# Reading a minibinder's interface with a RelE/ParE toxin

A phenylalanine projects from a helix of the target, a type II toxin-antitoxin system RelE/ParE family toxin from Leucothrix pacifica. It lies in a hydrophobic patch bordered by acidic side chains, and our starting design, a helical minibinder of 88 residues, lies across it.

Target sequence: MKTESVVSYTVTLSEDAFEDLREVAHYIESFAPEKAEMFVGDIIDHFENVLGQFPHSGKLYLKQIRKLTYKKHTAFYIVDDEYRSVEILHVIDLAKPLEERGIDLG

Starting binder: DLALIRALAASAFRRAVEREGYEPGSPEVYRAVLETVRRYARYAGIDSEALSRRIAEEVVREEIRKSYGGEEAERALRELEEAKRRVQ

Predicted complex (target, then binder):
């Protein structure tokens, strides 16, 4: 029997976060094209599940921006409690040099 | 170049079925998947509604075939054909 527990918050990607994940997918496609969708899908599912149910669980990073890390990727996100939404602003691949990924999110 | 949109659409399918409890061939699932494709189409340079619907349909079919077998999959695929007509 399915539970009627409702996903509380809608999780979306900013254009920047979309591009960050596209770069991950493109990198994987260069040597293992069948694995790209699965890998980014796992990351997406994790962030949607955790942030949809527990939007404030990520550590406070700066001002209202929080962060959550999964499989060496950190989602930087904001929460809008009025609209019950989470927007992921960037997804940073920790395997890349910090200077290149612009830890200048503020 | 469509891997990310397909991954996002597949995630919407799983959320609708596993978390929200909708049937895999239902209008609700197709709508959730299609809305996800539409949302991100502009970031990927996709400006065709027909292409967005085709991507959504392909993702739903793939997820059904991956997760269901035999008669259950065939029933869901038949239901999907009706769902496509009902979703705007």
């Amino acid at each position: 029997m399915k539970t009627e527990s409702v996903v509380s918050y809608t999780v979306t990607l900013s254009e920047d976060a979309f591009e960050d994940l596209r770069e991950v997918a493109h990198y994987i496609e260069s040597f293992a094209p069948e694995k790209a969708e699965m890998f980014v899908g796992d990351i997406i599912d994790h962030f949607e599940n955790v942030l949809g149910q527990f939007p404030h669980s990520g550590k406070l990073y700066l001002k209202q921006i929080r962060k959550l890390t999964y499989k060496k990727h950190t989602a930087f996100y904001i929460v809008d409690d009025e609209y019950r939404s989470v927007e992921i602003l960037h997804v940073i691949d920790l395997a890349k040099p910090l200077e290149e990924r612009g830890i200048d999110l503020g | 170049d469509l891997a990310l949109i397909r991954a996002l659409a597949a995630s919407a399918f799983r959320r609708a079925v596993e978390r929200e409890g909708y049937e895999p061939g239902s209008p609700e699932v197709y709508r959730a998947v299609l809305e996800t494709v539409r949302r991100y189409a502009r970031y990927a340079g996709i400006d065709s509604e027909a292409l967005s619907r085709r991507i959504a349909e392909e993702v739903v079919r793939e997820e059904i075939r991956k997760s269901y077998g035999g008669e259950e999959a065939e029933r869901a695929l038949r239901e999907l054909e009706e769902a496509k007509r009902r979703v705007q």

The phenylalanine is target F18. All structures and binding outcomes here come from computation, not experiment. Each design carries one mutation and is compared with the baseline, the best design so far, which is initially the starting binder.

## Helix 1 and the acidic edge

Binder R15, in the first helix, forms a salt bridge with target E48. What happens with R to Y at position 15?

Result: Predicted binding is weaker, and the design is set aside. The binder has no reliable placement on the target. Tyrosine can donate a hydrogen bond but has no positive charge, so the lost ion pair is a likely cause.

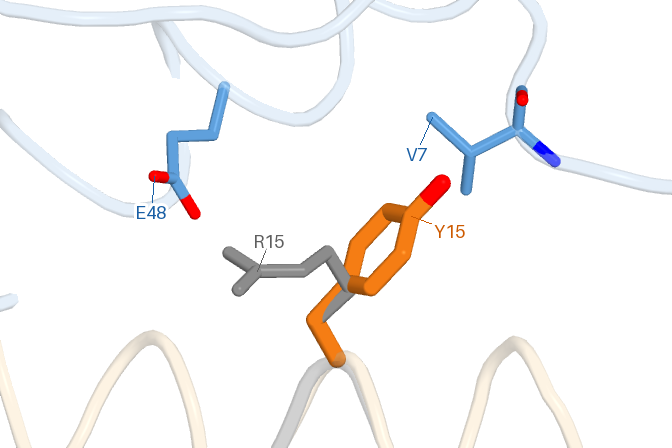
R to Y at position 15, overlaid on the baseline pose near target V7 and E48, with the old side chain gray, the new one orange and target residues blue. In every panel, a dashed line is a polar contact in that particular model; the discussion ignores those that don't recur across predictions.

One turn away, binder S11 hydrogen-bonds to target D45 and E48. How does S to R at position 11 fare?

Result: The mutation is predicted to be neutral, so serine stays. R11 rests against both acids and forms a salt bridge with D45, while binder R6 loses target E37 and binder A7 loses target V40. The gain and the losses may cancel.

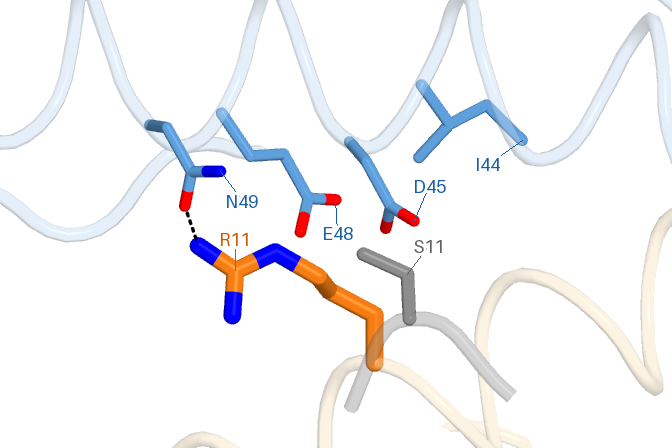
S to R at position 11, with target I44, D45, E48 and N49.

## Helix 1 around the hydrophobic patch

Binder L4 nestles against target F18, L21 and R22. What does L to W at position 4 do?

Result: It is expected to reduce affinity, and leucine is kept. The modelled complex becomes uncertain. Tryptophan is hydrophobic too, but its rigid double ring may be too large for the space.

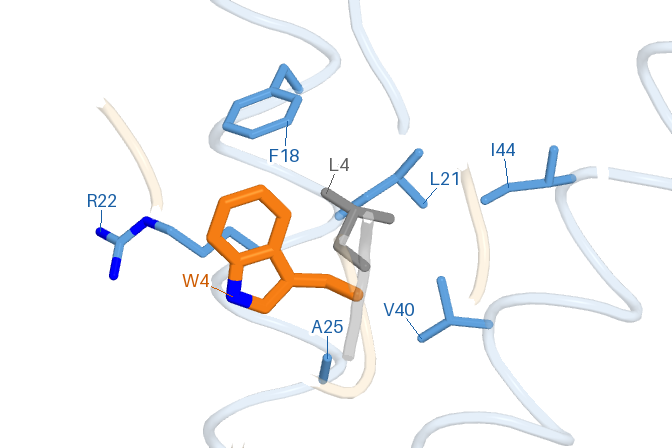
L to W at position 4, among target F18, L21, R22, A25, V40 and I44.

With the same leucine against F18, L21 and R22, how about L to S at position 4?

Result: Predicted binding is again weaker than the baseline's, with no dependable pose. A small polar side chain would probably leave the nonpolar surface poorly covered.

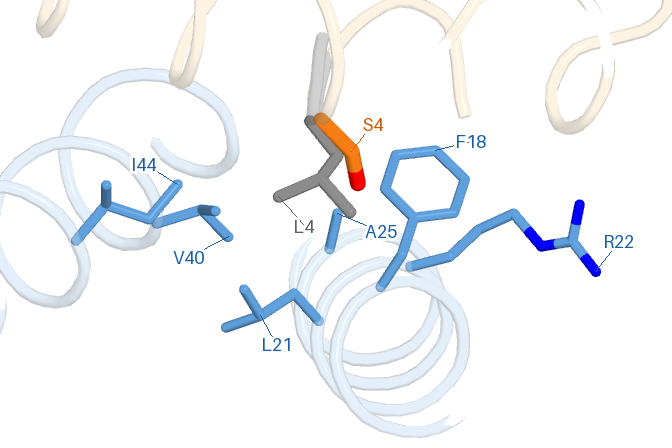
L to S at position 4, with target F18, L21, R22, A25, V40 and I44.

A turn further along, binder L8 touches target L13, F18 and I44. What follows from L to P at position 8?

Result: Proline is predicted to be deleterious and is not adopted. No clear binding arrangement emerges. It lacks leucine's reach and the backbone NH that a helix needs, so both packing and fold may suffer.

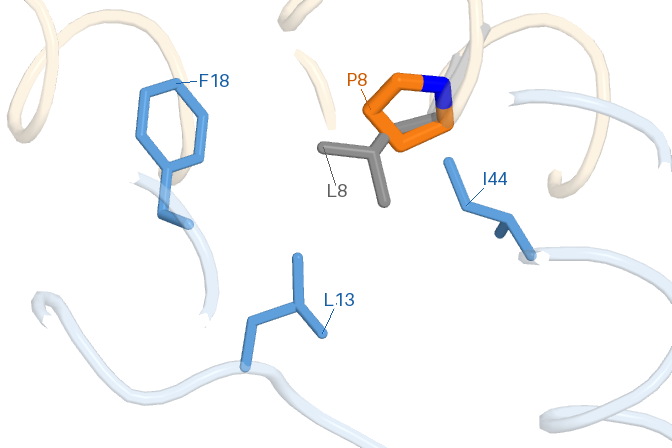
L to P at position 8, overlaid on the baseline pose beside target L13, F18 and I44.

The neighbors of binder L4 include positively charged target R22 as well as F18 and L21. What is the effect of L to E at position 4?

Result: The design is expected to have reduced affinity and is dropped. Its position on the target is unresolved. Any attraction to R22 probably fails to repay the cost of putting a charge against nonpolar residues. Together, the mutations here suggest a need for a medium-sized hydrophobic side chain.

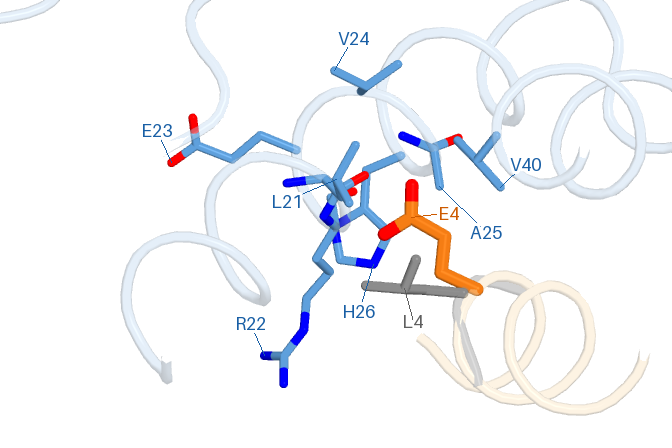
L to E at position 4, overlaid on the baseline pose near target L21, R22, A25, H26 and V40.

Back at binder L8, which meets target L13, F18 and I44, what comes of L to F at position 8?

Result: Predicted binding is weaker, so L8 remains. The model settles on no convincing complex. A flat ring is broader than branched leucine, which suggests that shape matters here as well as hydrophobicity.

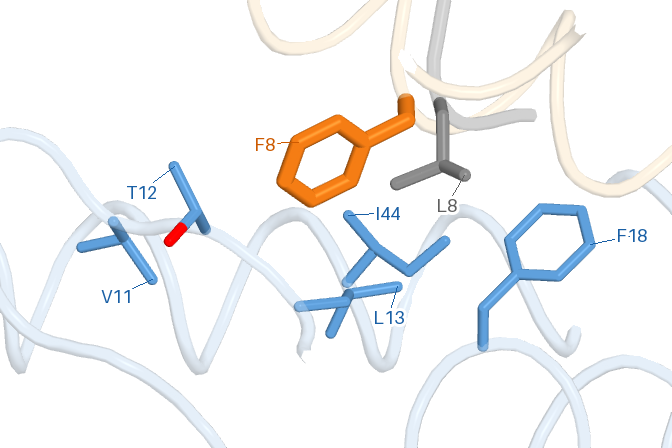
L to F at position 8, with target V11, T12, L13, F18 and I44.

Beside the patch, binder R14 makes a salt bridge with target D45. How does R to N at position 14 compare?

Result: This mutation is predicted to be deleterious and is discarded. The binder's placement is uncertain. Asparagine is shorter and uncharged, so, as at position 15, losing an ion pair is the plausible explanation.

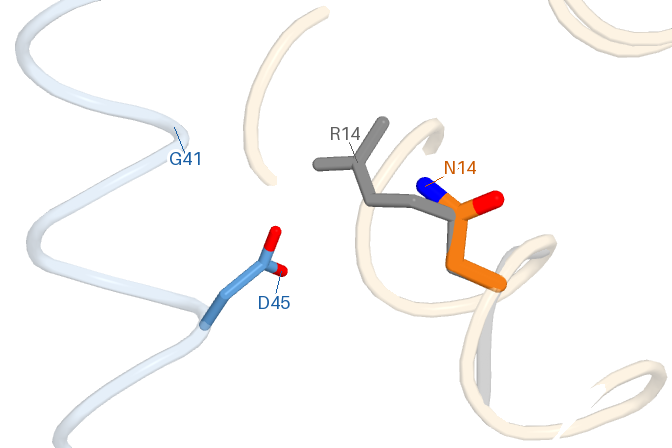
R to N at position 14, overlaid on the baseline pose near target G41 and D45.

Binder I5 sits in the first helix and has no consistent contact with the target. What happens with I to G at position 5?

Result: Glycine is expected to reduce affinity, and isoleucine stays. There is no trustworthy pose, and target contacts do not explain why. Glycine favors flexible backbones, so it may loosen the helix that presents L4 and L8.

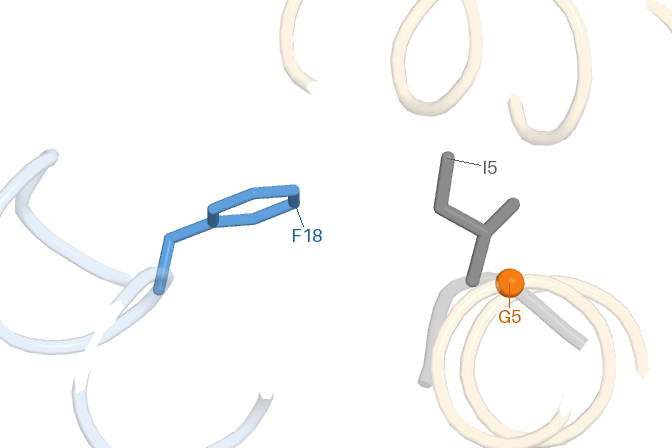
I to G at position 5, with target F18.

Binder L8 contacts target L13, F18 and I44, not far from acidic E48. What about L to R at position 8?

Result: Predicted binding is weaker, and the baseline stands. The complex is poorly defined. Arginine would bring a charge into nonpolar surroundings. Proline, phenylalanine and arginine may each, in different ways, spoil a close fit that leucine provides.

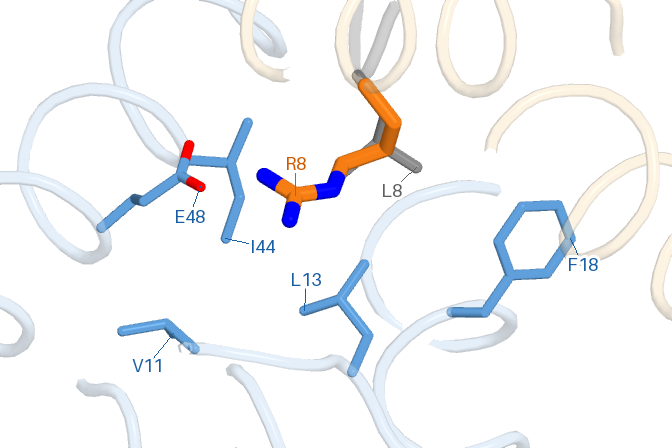
L to R at position 8, with target V11, L13, F18, I44 and E48.

## Helix 2 and the polar rim

In the second helix, binder Y40 lies against target L13 and F18 and hydrogen-bonds to the L13 backbone. What does Y to F at position 40 change?

Result: It is predicted to be deleterious, so tyrosine is retained. The binder no longer docks convincingly. Only the hydroxyl has been removed, which points to the hydrogen bond as an important anchor.

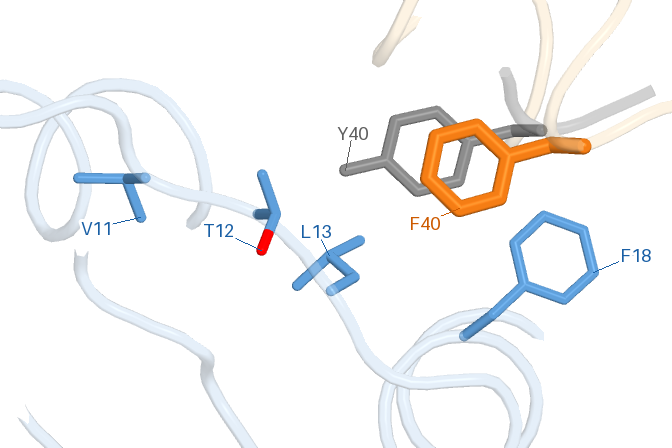
Y to F at position 40, beside target V11, T12, L13 and F18.

We return to binder S11 and its hydrogen bonds with target D45 and E48. How does S to K at position 11 turn out?

Result: Lysine is expected to reduce affinity and is left behind. It yields no reliable pose. Since arginine is predicted to be neutral here, positive charge alone cannot decide the outcome. Serine's hydroxyl and arginine's broad guanidinium may suit this spot in ways that lysine's amine does not.

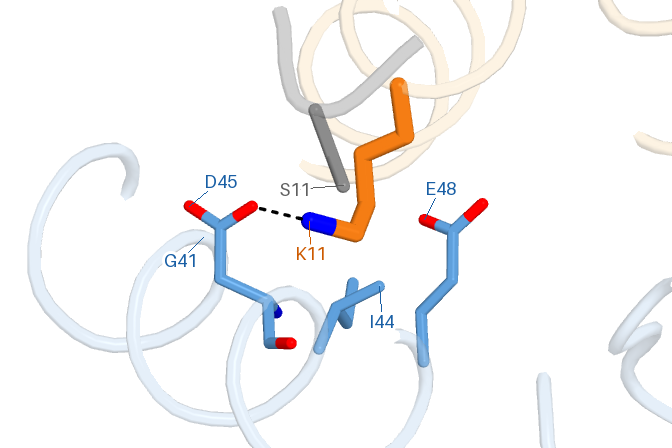
S to K at position 11, with target G41, I44, D45 and E48.

At the rim, binder R6 leans on target E37 and forms a salt bridge with it. What is the outcome of R to I at position 6?

Result: Predicted binding is about the same, and the baseline is unchanged. The binder adopts a different pose, however, with I6 against target R101 and I103. The tie therefore compares different interfaces and says little about isoleucine in the original one.

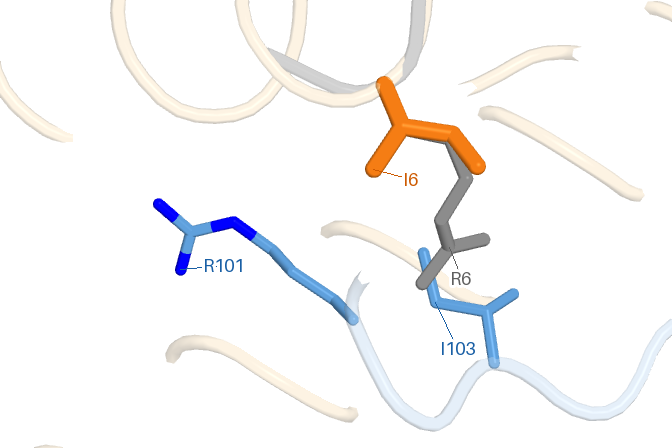
R to I at position 6, with the old binder overlaid on the new pose near target R101 and I103.

Binder Y40 offers its ring to target L13 and F18 and its hydroxyl to the L13 backbone. What follows from Y to M at position 40?

Result: The design has weaker predicted binding and is passed over. Its docking is uncertain. Methionine, like phenylalanine, is hydrophobic but lacks the hydroxyl, which supports the inference that packing alone is insufficient here.

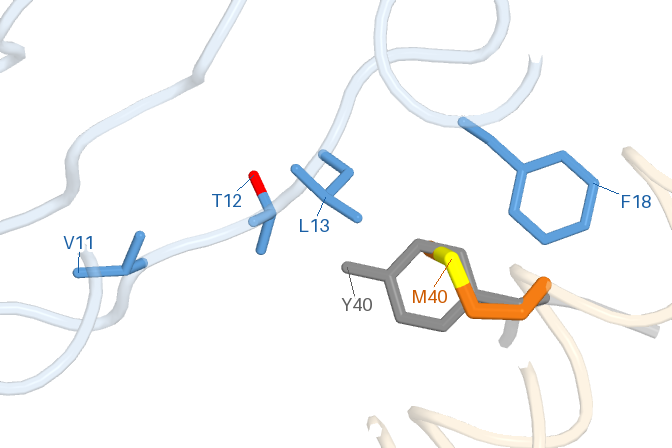
Y to M at position 40, with target V11, T12, L13 and F18.

Binder A7 touches target V40, close to acidic E37. What happens with A to R at position 7?

Result: Arginine is predicted to be deleterious, so alanine stays. No well-defined complex is found. The two helices probably approach too closely here for a long, charged side chain.

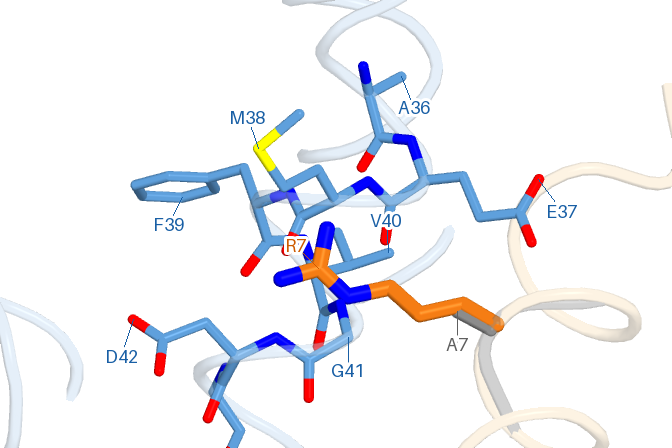
A to R at position 7, overlaid on the baseline pose along target A36 to I43, including E37 and V40.

On the second helix, binder R39 rests against target T12, a strand residue. How does R to E at position 39 fare?

Result: Predicted binding is much stronger, and this design becomes the baseline. E39 only grazes T12, while binder R15 now also packs against target E48. These contacts do not explain so large a change. One possibility is that glutamate eases repulsion among binder R38, R39 and R42 and steadies the helix carrying Y40.

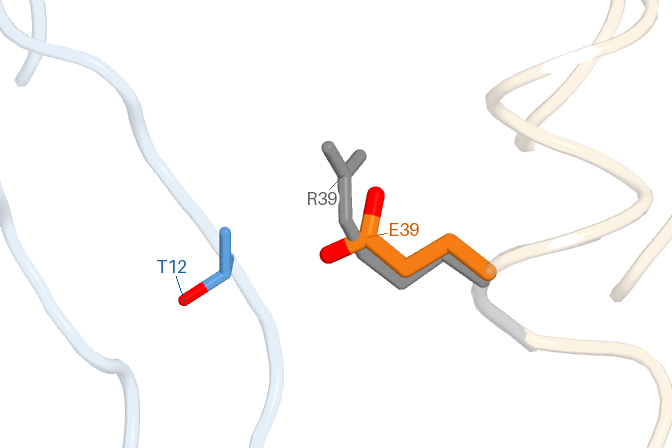
R to E at position 39, next to target T12.

## The tip of helix 1

In the baseline that now carries E39, binder A3 touches target E37. What does A to V at position 3 do?

Result: Valine is expected to enhance affinity and is carried forward. V3 contacts target A25, E29, A36 and E37, although binder A7 loses its contact with target V40. The added methyl groups probably fill a shallow gap between target helices that alanine leaves open.

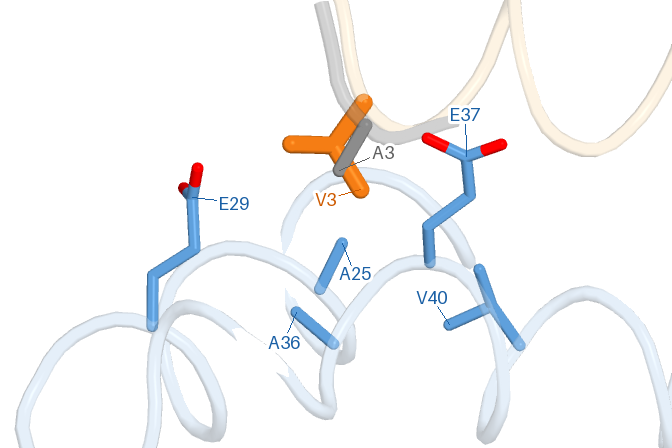
A to V at position 3, among target A25, E29, A36, E37 and V40.

## What the target asks of a binder

The best design overall combines R to E at position 39 with A to V at position 3. Its interface is modelled with confidence, and its predicted binding is much stronger than that of the starting design.

Final binder: DLVLIRALAASAFRRAVEREGYEPGSPEVYRAVLETVREYARYAGIDSEALSRRIAEEVVREEIRKSYGGEEAERALRELEEAKRRVQ

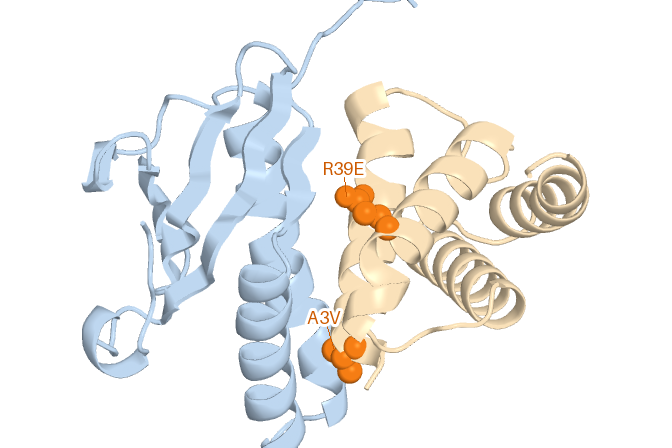
The whole final complex, with the target pale blue, the binder pale orange and the side chains that differ from the start as orange spheres.

The predictions favor close-fitting hydrophobic residues around target F18. Leucine suits binder positions 4 and 8, where large rings, charges and the other replacements tried all weaken predicted binding. Position 40 favors tyrosine, which both covers the patch and hydrogen-bonds to the target L13 backbone. Binder Y43 also packs against F18, though it is untested.

Along the acidic edge, the predictions favor arginines at binder positions 14 and 15, paired with target D45 and E48, and serine or arginine at position 11. Binder R6 pairs with target E37, but its importance remains unclear. At the margins, valine is preferred to alanine at position 3, and glutamate is strongly preferred to arginine at position 39, for reasons that remain uncertain.

Finally, the predictions argue against adding positive charge merely because target acids are nearby, as with arginine at position 7 or lysine at position 11. They also disfavor proline or glycine within the first helix, even at position 5, which has no steady contact with the target.